# Swapping residues in a minibinder against a Chloroflexota PDZ protein

The target was a PDZ domain-containing protein from Chloroflexota, possibly just one domain of it.

Target sequence: MSITVYTTPTCGFCHQVKDYLNRRGVPFVEHDVSQEPQAAAEMVRVSGQQGVPVVLIDGQVIVGADMARIDQLLAQRTSRPPRLGVAIAEASRIASTRGIDLPDGAYVGRVNPGSPAAMAGLLPDDVIIQLAGQPVRSDKDVHRLTAGMRHDETADVLIWRSGQTIGTKLRL

Starting minibinder: DILDGYGIIFKNMTKEKIGNMIIYRFKVYYVDKNGKEHFLANMSVPLEEGISKQDEEEDVIEDVHYRAKEKLRRKLERQ

Folding the sequences together gives this model.
């Protein structure tokens, strides 16, 4: 979930939005548009206006201190599929680009600390080849399979690492 | 949780391409129980271009959020 708030230092409604998000324990990116010309331009591009606050929640634009709308969108976060915490790509593309030999699957480029993937022991350069008993032939298969999973579900995962197949468990 | 009542804000987010790498940089602040903002750390996340094409910014924010919480937790535990 990514949340961005465009503000100025003197904006009372901006402070209300920030206070609300902080009380909810929700982290966000703040851009002070009085000091950040590129952020000001982006705000106008996405919202059609120069006035603050503007709030982005998962790509949806909220103009003004519309707390009801913000709360509605925050509530929708729990209906989103669980995230493994990996940056992935199609392994065949990585193999071709780098001139290396990899099995088909989801190549792991980065593992977020504290994520389900990190807790399961996944590492950069792993290839996910099976998830929840289903074959994984690309990064798209990981996205598809996780879309059908629930938070706190445990799933078996098979990875290829340096010529070996390793089984572990993800707790989502 | 010791972090209850605290907020995390990422300011001055920048995204810079250097060769085949994309580097996100943040000034990380925490918000205390009185609503006051305090600088916590500068943080960055380097990414290889072409990996994690969907939800890239969300992945980056999850990374720095975890690190920010752990840094704040250690700071508060020393008090």
């Amino acid at each position: 979930m990514s949340i961005t708030v465009y503000t100025t230092p003197t904006c009372g409604f901006c402070h209300q939005v920030k206070d609300y998000l902080n009380r909810r324990g929700v982290p966000f990116v703040e851009h002070d548009v009085s000091q950040e010309p590129q952020a000001a331009a982006e705000m106008v591009r996405v919202s059609g206006q120069q006035g603050v606050p503007v709030v982005l929640i998962d790509g949806q634009v909220i103009v003004g201190a519309d707390m009801a709308r913000i709360d509605q969108l925050l509530a929708q976060r729990t209906s989103r599929p669980p995230r493994l915490g990996v940056a992935i790509a199609e392994a065949s593309r990585i193999a071709s680009t780098r001139g290396i030999d990899l099995p088909d699957g989801a190549y792991v480029g980065r593992v977020n600390p504290g994520s389900p993937a990190a807790m399961a022991g996944l590492l950069p350069d792993d290839v996910i080849i099976q998830l929840a008993g289903q074959p994984v032939r690309s990064d798209k298969d990981v996205h598809r399979l996780t879309a059908g999973m629930r938070h706190d579900e445990t799933a078996d995962v098979l990875i290829w690492r340096s010529g070996q197949t390793i089984g572990t468990k993800l707790r989502l | 949780d010791i972090l209850d009542g605290y907020g995390i804000i990422f300011k001055n987010m920048t995204k810079e391409k250097i060769g085949n790498m994309i580097i996100y940089r943040f000034k990380v602040y925490y918000v205390d129980k009185n609503g006051k903002e305090h600088f916590l750390a500068n943080m960055s996340v380097p990414l290889e271009e072409g990996i994690s094409k969907q939800d890239e910014e969300e992945d980056v924010i999850e990374d720095v959020h975890y690190r920010a919480k752990e840094k704040l937790r250690r700071k508060l535990e020393r008090q």

All structures and binding effects here were computed rather than measured, and could be wrong.

## 1. F10M

In the starting design, the initial reference, Phe10 of the binder's first strand made backbone hydrogen bonds with target Phe28 and Glu30 and lay against Val29. The swap was predicted to strengthen binding, and this candidate became the reference.

Met10 kept the Glu30 bond and rested against target Pro27 and Phe28. Binder Ile8 gained a backbone hydrogen bond to target Asn22, and Ile9 reached target Lys18 and Glu30, though some contacts elsewhere disappeared. Flexible methionine probably let the strand settle more favorably.

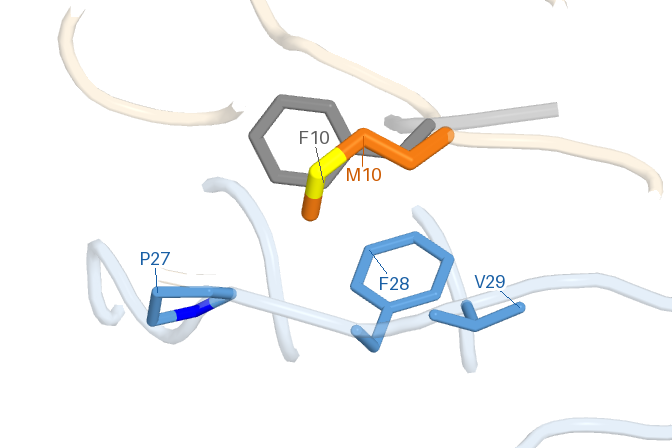
F10M beside target Pro27, Phe28 and Val29, with the old side chain gray, the new one orange and target residues blue. The close-ups each come from a single predicted structure, whose polar contacts are dashed; the text counts only contacts that most of the models share.

## 2. E48F

Glu48, in the binder's fourth strand, formed a salt bridge with target Arg98. With phenylalanine there, predicted affinity decreased.

Phe48 found no lasting partner. The swap apparently gave up a charge pair without gaining hydrophobic packing in return.

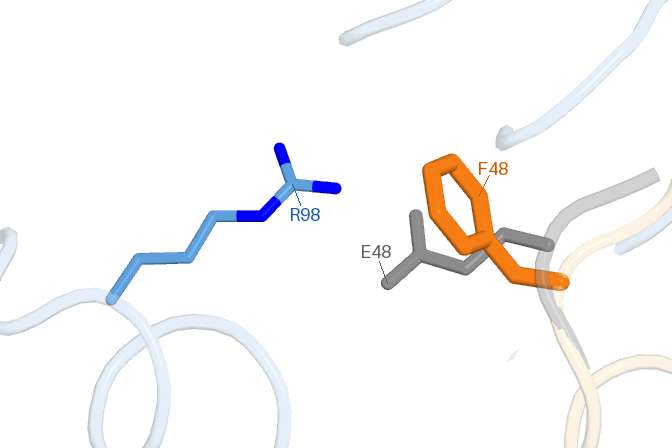
E48F with target Arg98.

## 3. Y66N

Tyr66, on the binder's helix, lay against target Pro113 and Gly114. The asparagine candidate was predicted to bind worse.

Asn66 hydrogen-bonded to the Pro113 backbone but lost the packing. A broad ring probably covered this target loop better than a small polar group could.

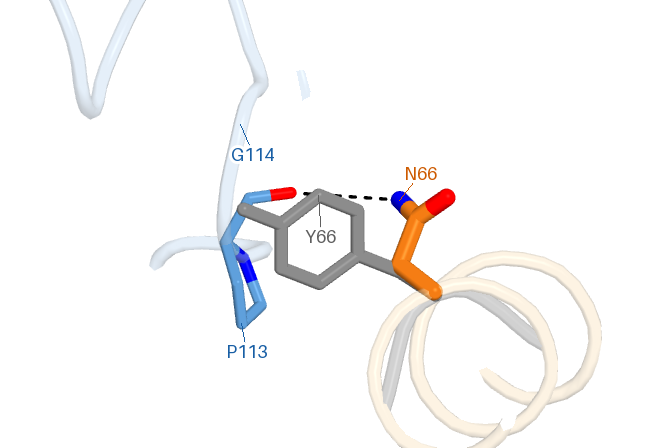
Y66N beside target Pro113 and Gly114.

## 4. Y66S

Serine was next to replace the Tyr66 ring over target Pro113 and Gly114. This swap was expected to reduce affinity.

Ser66 touched Pro113 and hydrogen-bonded to its backbone, but left Gly114 uncovered. Both results suggested that a hydrogen bond here could not repay the lost surface.

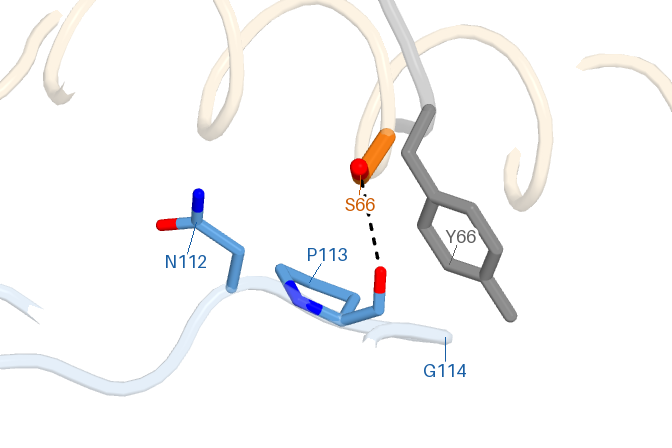
Y66S with target Asn112, Pro113 and Gly114.

## 5. L47P

Leu47, in the binder's fourth strand, leaned against target Arg110. Proline was predicted to weaken binding.

Pro47 made no persistent contact, and neighboring Glu48 traded its salt bridge with target Arg98 for contact with Arg110. Proline lacks a backbone NH and restricts backbone angles, so it may have distorted the strand.

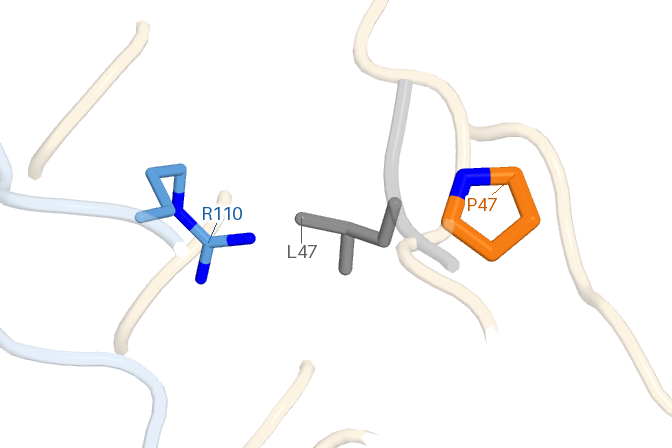
L47P with target Arg110.

## 6. E58R

Glu58, on the binder's helix, formed salt bridges with target Arg80 and Arg83, touched Met1 and hydrogen-bonded to its backbone. Reversing the charge lowered predicted affinity.

Arg58 still contacted Met1, but now lay against target Arg77 and Arg83. Replacing attraction with repulsion in this arginine-rich patch was the likely cost.

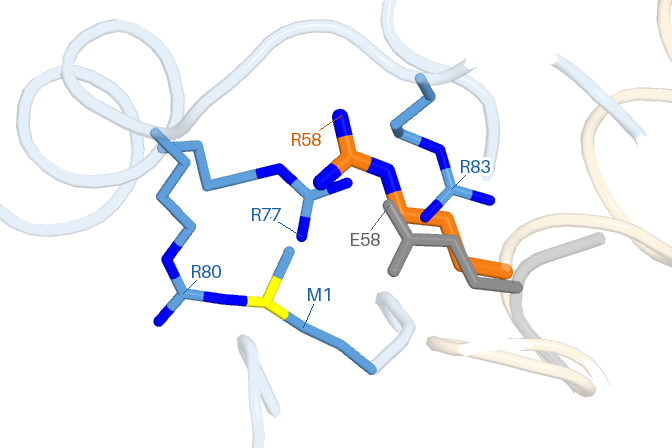
E58R among target Met1, Arg77, Arg80 and Arg83.

## 7. V60I

Val60, also on the binder's helix, had no consistent contact with the target. Isoleucine left predicted affinity about the same, and the reference kept valine.

Ile60 only grazed target Arg110, so the extra carbon probably buried too little surface to matter.

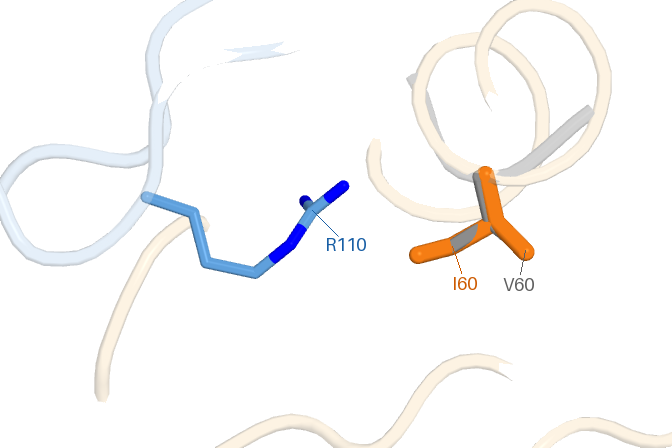
V60I near target Arg110.

## 8. I9M

Ile9, in the binder's first strand, nestled against target Lys18, Phe28 and Glu30. The methionine candidate was predicted to bind far worse.

Met9 retained Lys18 and Phe28 but lost Glu30, a modest change for so large an effect. Isoleucine's branched shape favors strands and may have held this one in place. Methionine's success next door did not transfer.

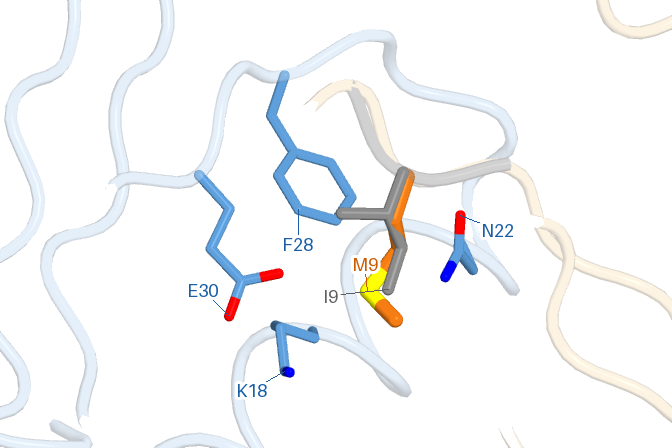
I9M with target Lys18, Asn22, Phe28 and Glu30.

## 9. S52K

Ser52, in a binder loop, lightly brushed target Ala87 and Ile88. Lysine was expected to leave affinity essentially unchanged and was not kept.

Lys52 made a backbone-to-backbone hydrogen bond with Ile88, as serine had in the starting design. That bond needs no particular side chain, which may explain the tolerance.

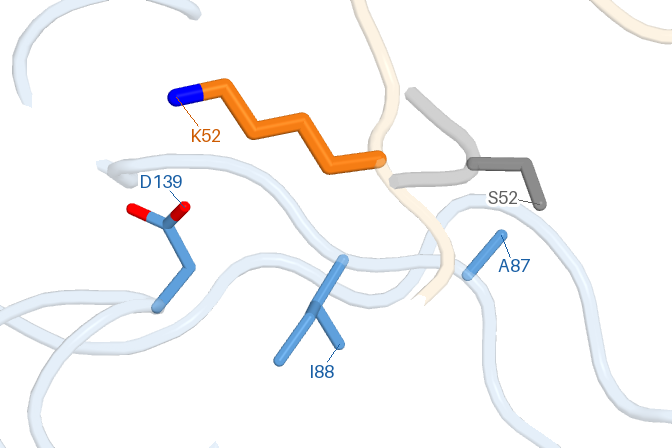
S52K with target Ala87, Ile88 and Asp139.

## 10. G7V

Gly7, in the binder's first strand, made only glancing contact with target Asn22. With valine, predicted affinity fell sharply.

Val7 pressed against Asn22, while binder Ile8 lost its hydrogen bond to that residue and Ile9 lost target Lys18 and Phe28. The added side chain seemed to displace its neighbors.

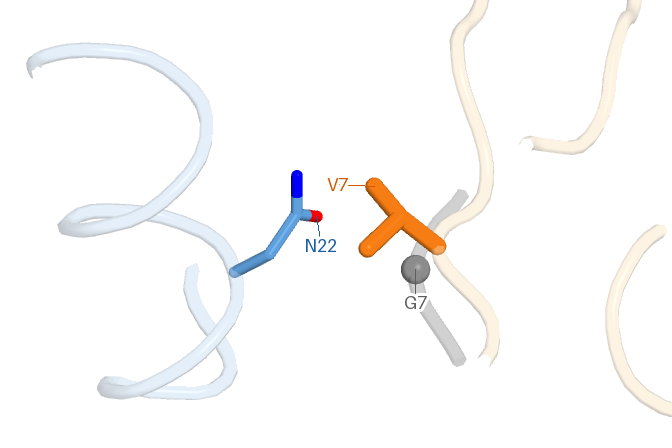
G7V beside target Asn22.

## 11. N12E

Asn12, in the loop after the binder's first strand, made a backbone hydrogen bond with target Glu30 and touched Glu36. The glutamate candidate was predicted to bind about equally well, so asparagine stayed.

Glu12 preserved both interactions. Its charge sat near that of Glu36 at little apparent cost, perhaps because water screened the repulsion.

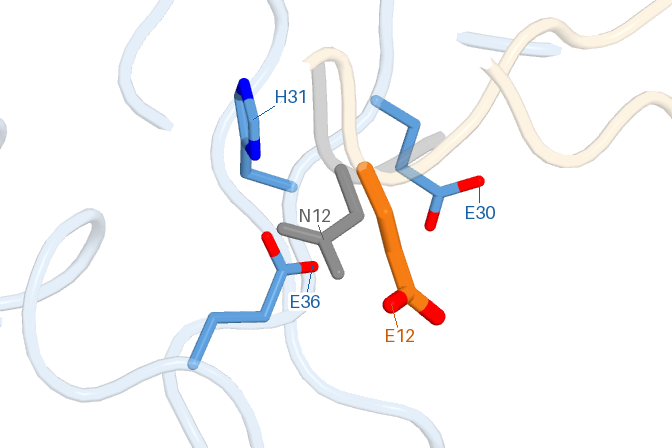
N12E with target Glu30, His31 and Glu36.

## 12. M10Y

The binder's Met10 rested against target Pro27 and Phe28 and bonded through its backbone to Glu30. Tyrosine was predicted to weaken binding greatly.

Tyr10 restored the original phenylalanine pattern, touching Val29 and making backbone bonds with Phe28 and Glu30. The contacts that binder Ile8 and Ile9 had gained vanished. Both aromatic rings thus appeared to favor a less productive strand placement, despite the additional backbone bond at this position.

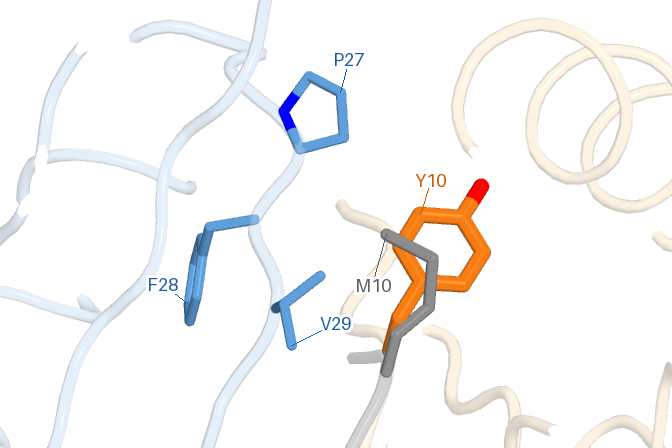
M10Y beside target Pro27, Phe28 and Val29.

## 13. D63E

Asp63, on the binder's helix, formed a salt bridge with target Arg110 and touched Pro113. Glutamate made no appreciable difference to predicted affinity and was not carried forward.

Glu63 kept both interactions, suggesting that the site accommodated either length of acidic side chain.

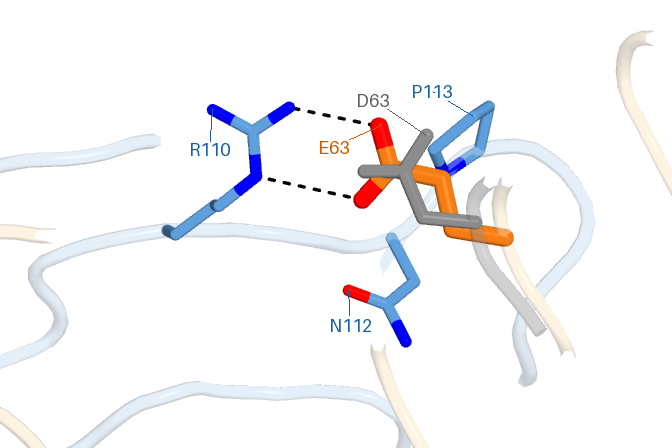
D63E with target Arg110, Asn112 and Pro113.

## 14. K53Q

Lys53, in the loop before the binder's helix, had no stable target partner. Glutamine was expected to enhance affinity, and this candidate became the reference.

Gln53 lay against target Ala87 and hydrogen-bonded to Asn112. Binder Gln54 also reached target Arg83, although Leu47 lost target Arg110. A neutral amide probably suited this arginine-flanked surface better than a positive charge.

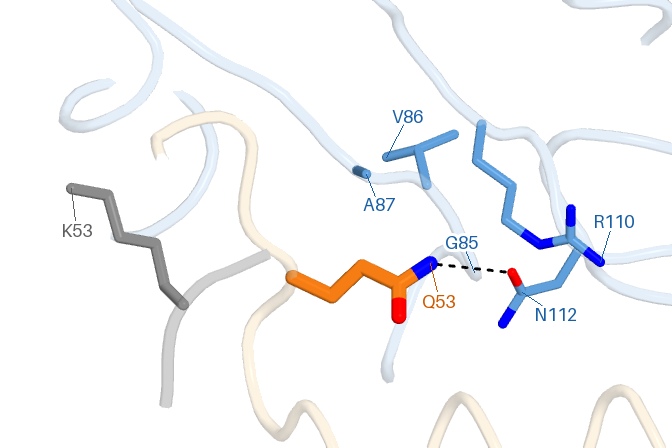
K53Q with target Gly85, Val86, Ala87, Arg110 and Asn112, with the old binder superimposed on the new pose.

## 15. K11R

Lys11, in the binder's first strand, formed a salt bridge with target Glu30 while lying near the like-charged Lys18. Arginine was predicted to bind worse.

Arg11 kept those interactions, but binder Ile9 lost target Lys18 and Phe28. The bulkier charged group may have nudged the strand, so conserving charge was not enough.

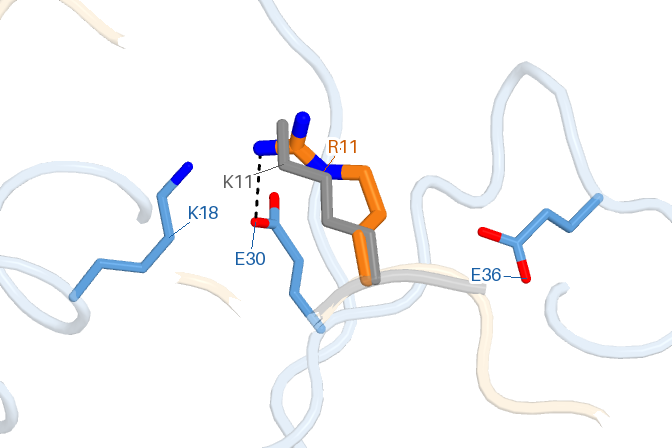
K11R with target Lys18, Glu30 and Glu36.

## 16. G7Y

The binder's Gly7, which just skimmed target Asn22, was replaced with tyrosine. Predicted affinity decreased.

Like valine, Tyr7 contacted Asn22 and cost binder Ile8 and Ile9 the same interactions. Either side chain probably crowded the strand, though the contacts did not explain why the smaller valine did more harm.

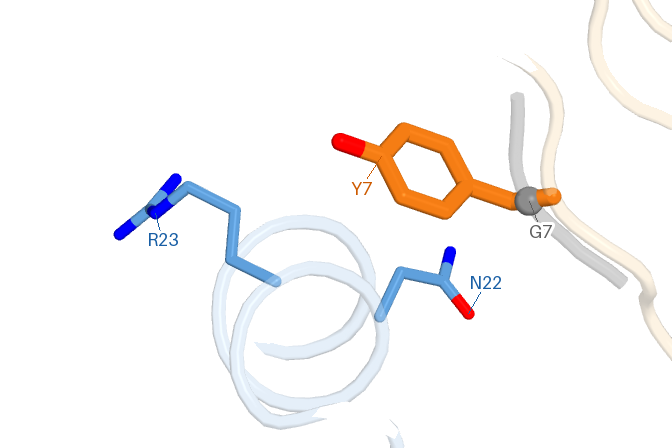
G7Y with target Asn22 and Arg23.

## What this target wants from a binder

The best design carried F10M/K53Q. It was predicted to bind far better than the starting design, with a confidently modelled interface.

Final sequence: DILDGYGIIMKNMTKEKIGNMIIYRFKVYYVDKNGKEHFLANMSVPLEEGISQQDEEEDVIEDVHYRAKEKLRRKLERQ

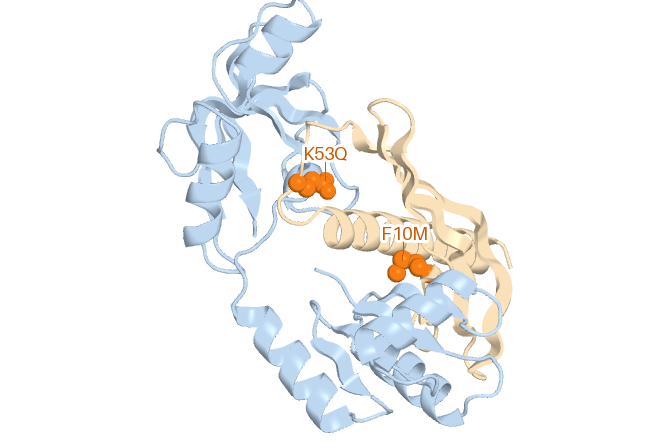
The final complex, with the target pale blue, the binder pale orange and the side chains that differ from the start as orange spheres.

The predictions favored a closely fitted binder strand beside target Pro27 to Glu30, also reaching Lys18 and Asn22. It did best with glycine at 7, branched isoleucine at 9, flexible methionine at 10 and lysine at 11. The largest predicted losses all arose here.

Across the target's basic surface, the predictions favored acidic binder residues: Glu48 for Arg98, Glu58 for Arg77, Arg80 and Arg83, and either aspartate or glutamate at 63 for Arg110. They also favored a neutral amide at 53 beside target Ala87 and Asn112, and a broad ring at 66 over target Pro113 and Gly114. Binder Ile51 covered a largely hydrophobic target patch including Ile88 and Ile94, but was never swapped. Binder positions 12, 52 and 60 tolerated the swaps tried.

The predictions argued against added bulk at binder position 7, methionine at 9, aromatic rings at 10 or 48, arginine at 11, proline at 47, positive charge at 53 or 58, and small polar residues at 66.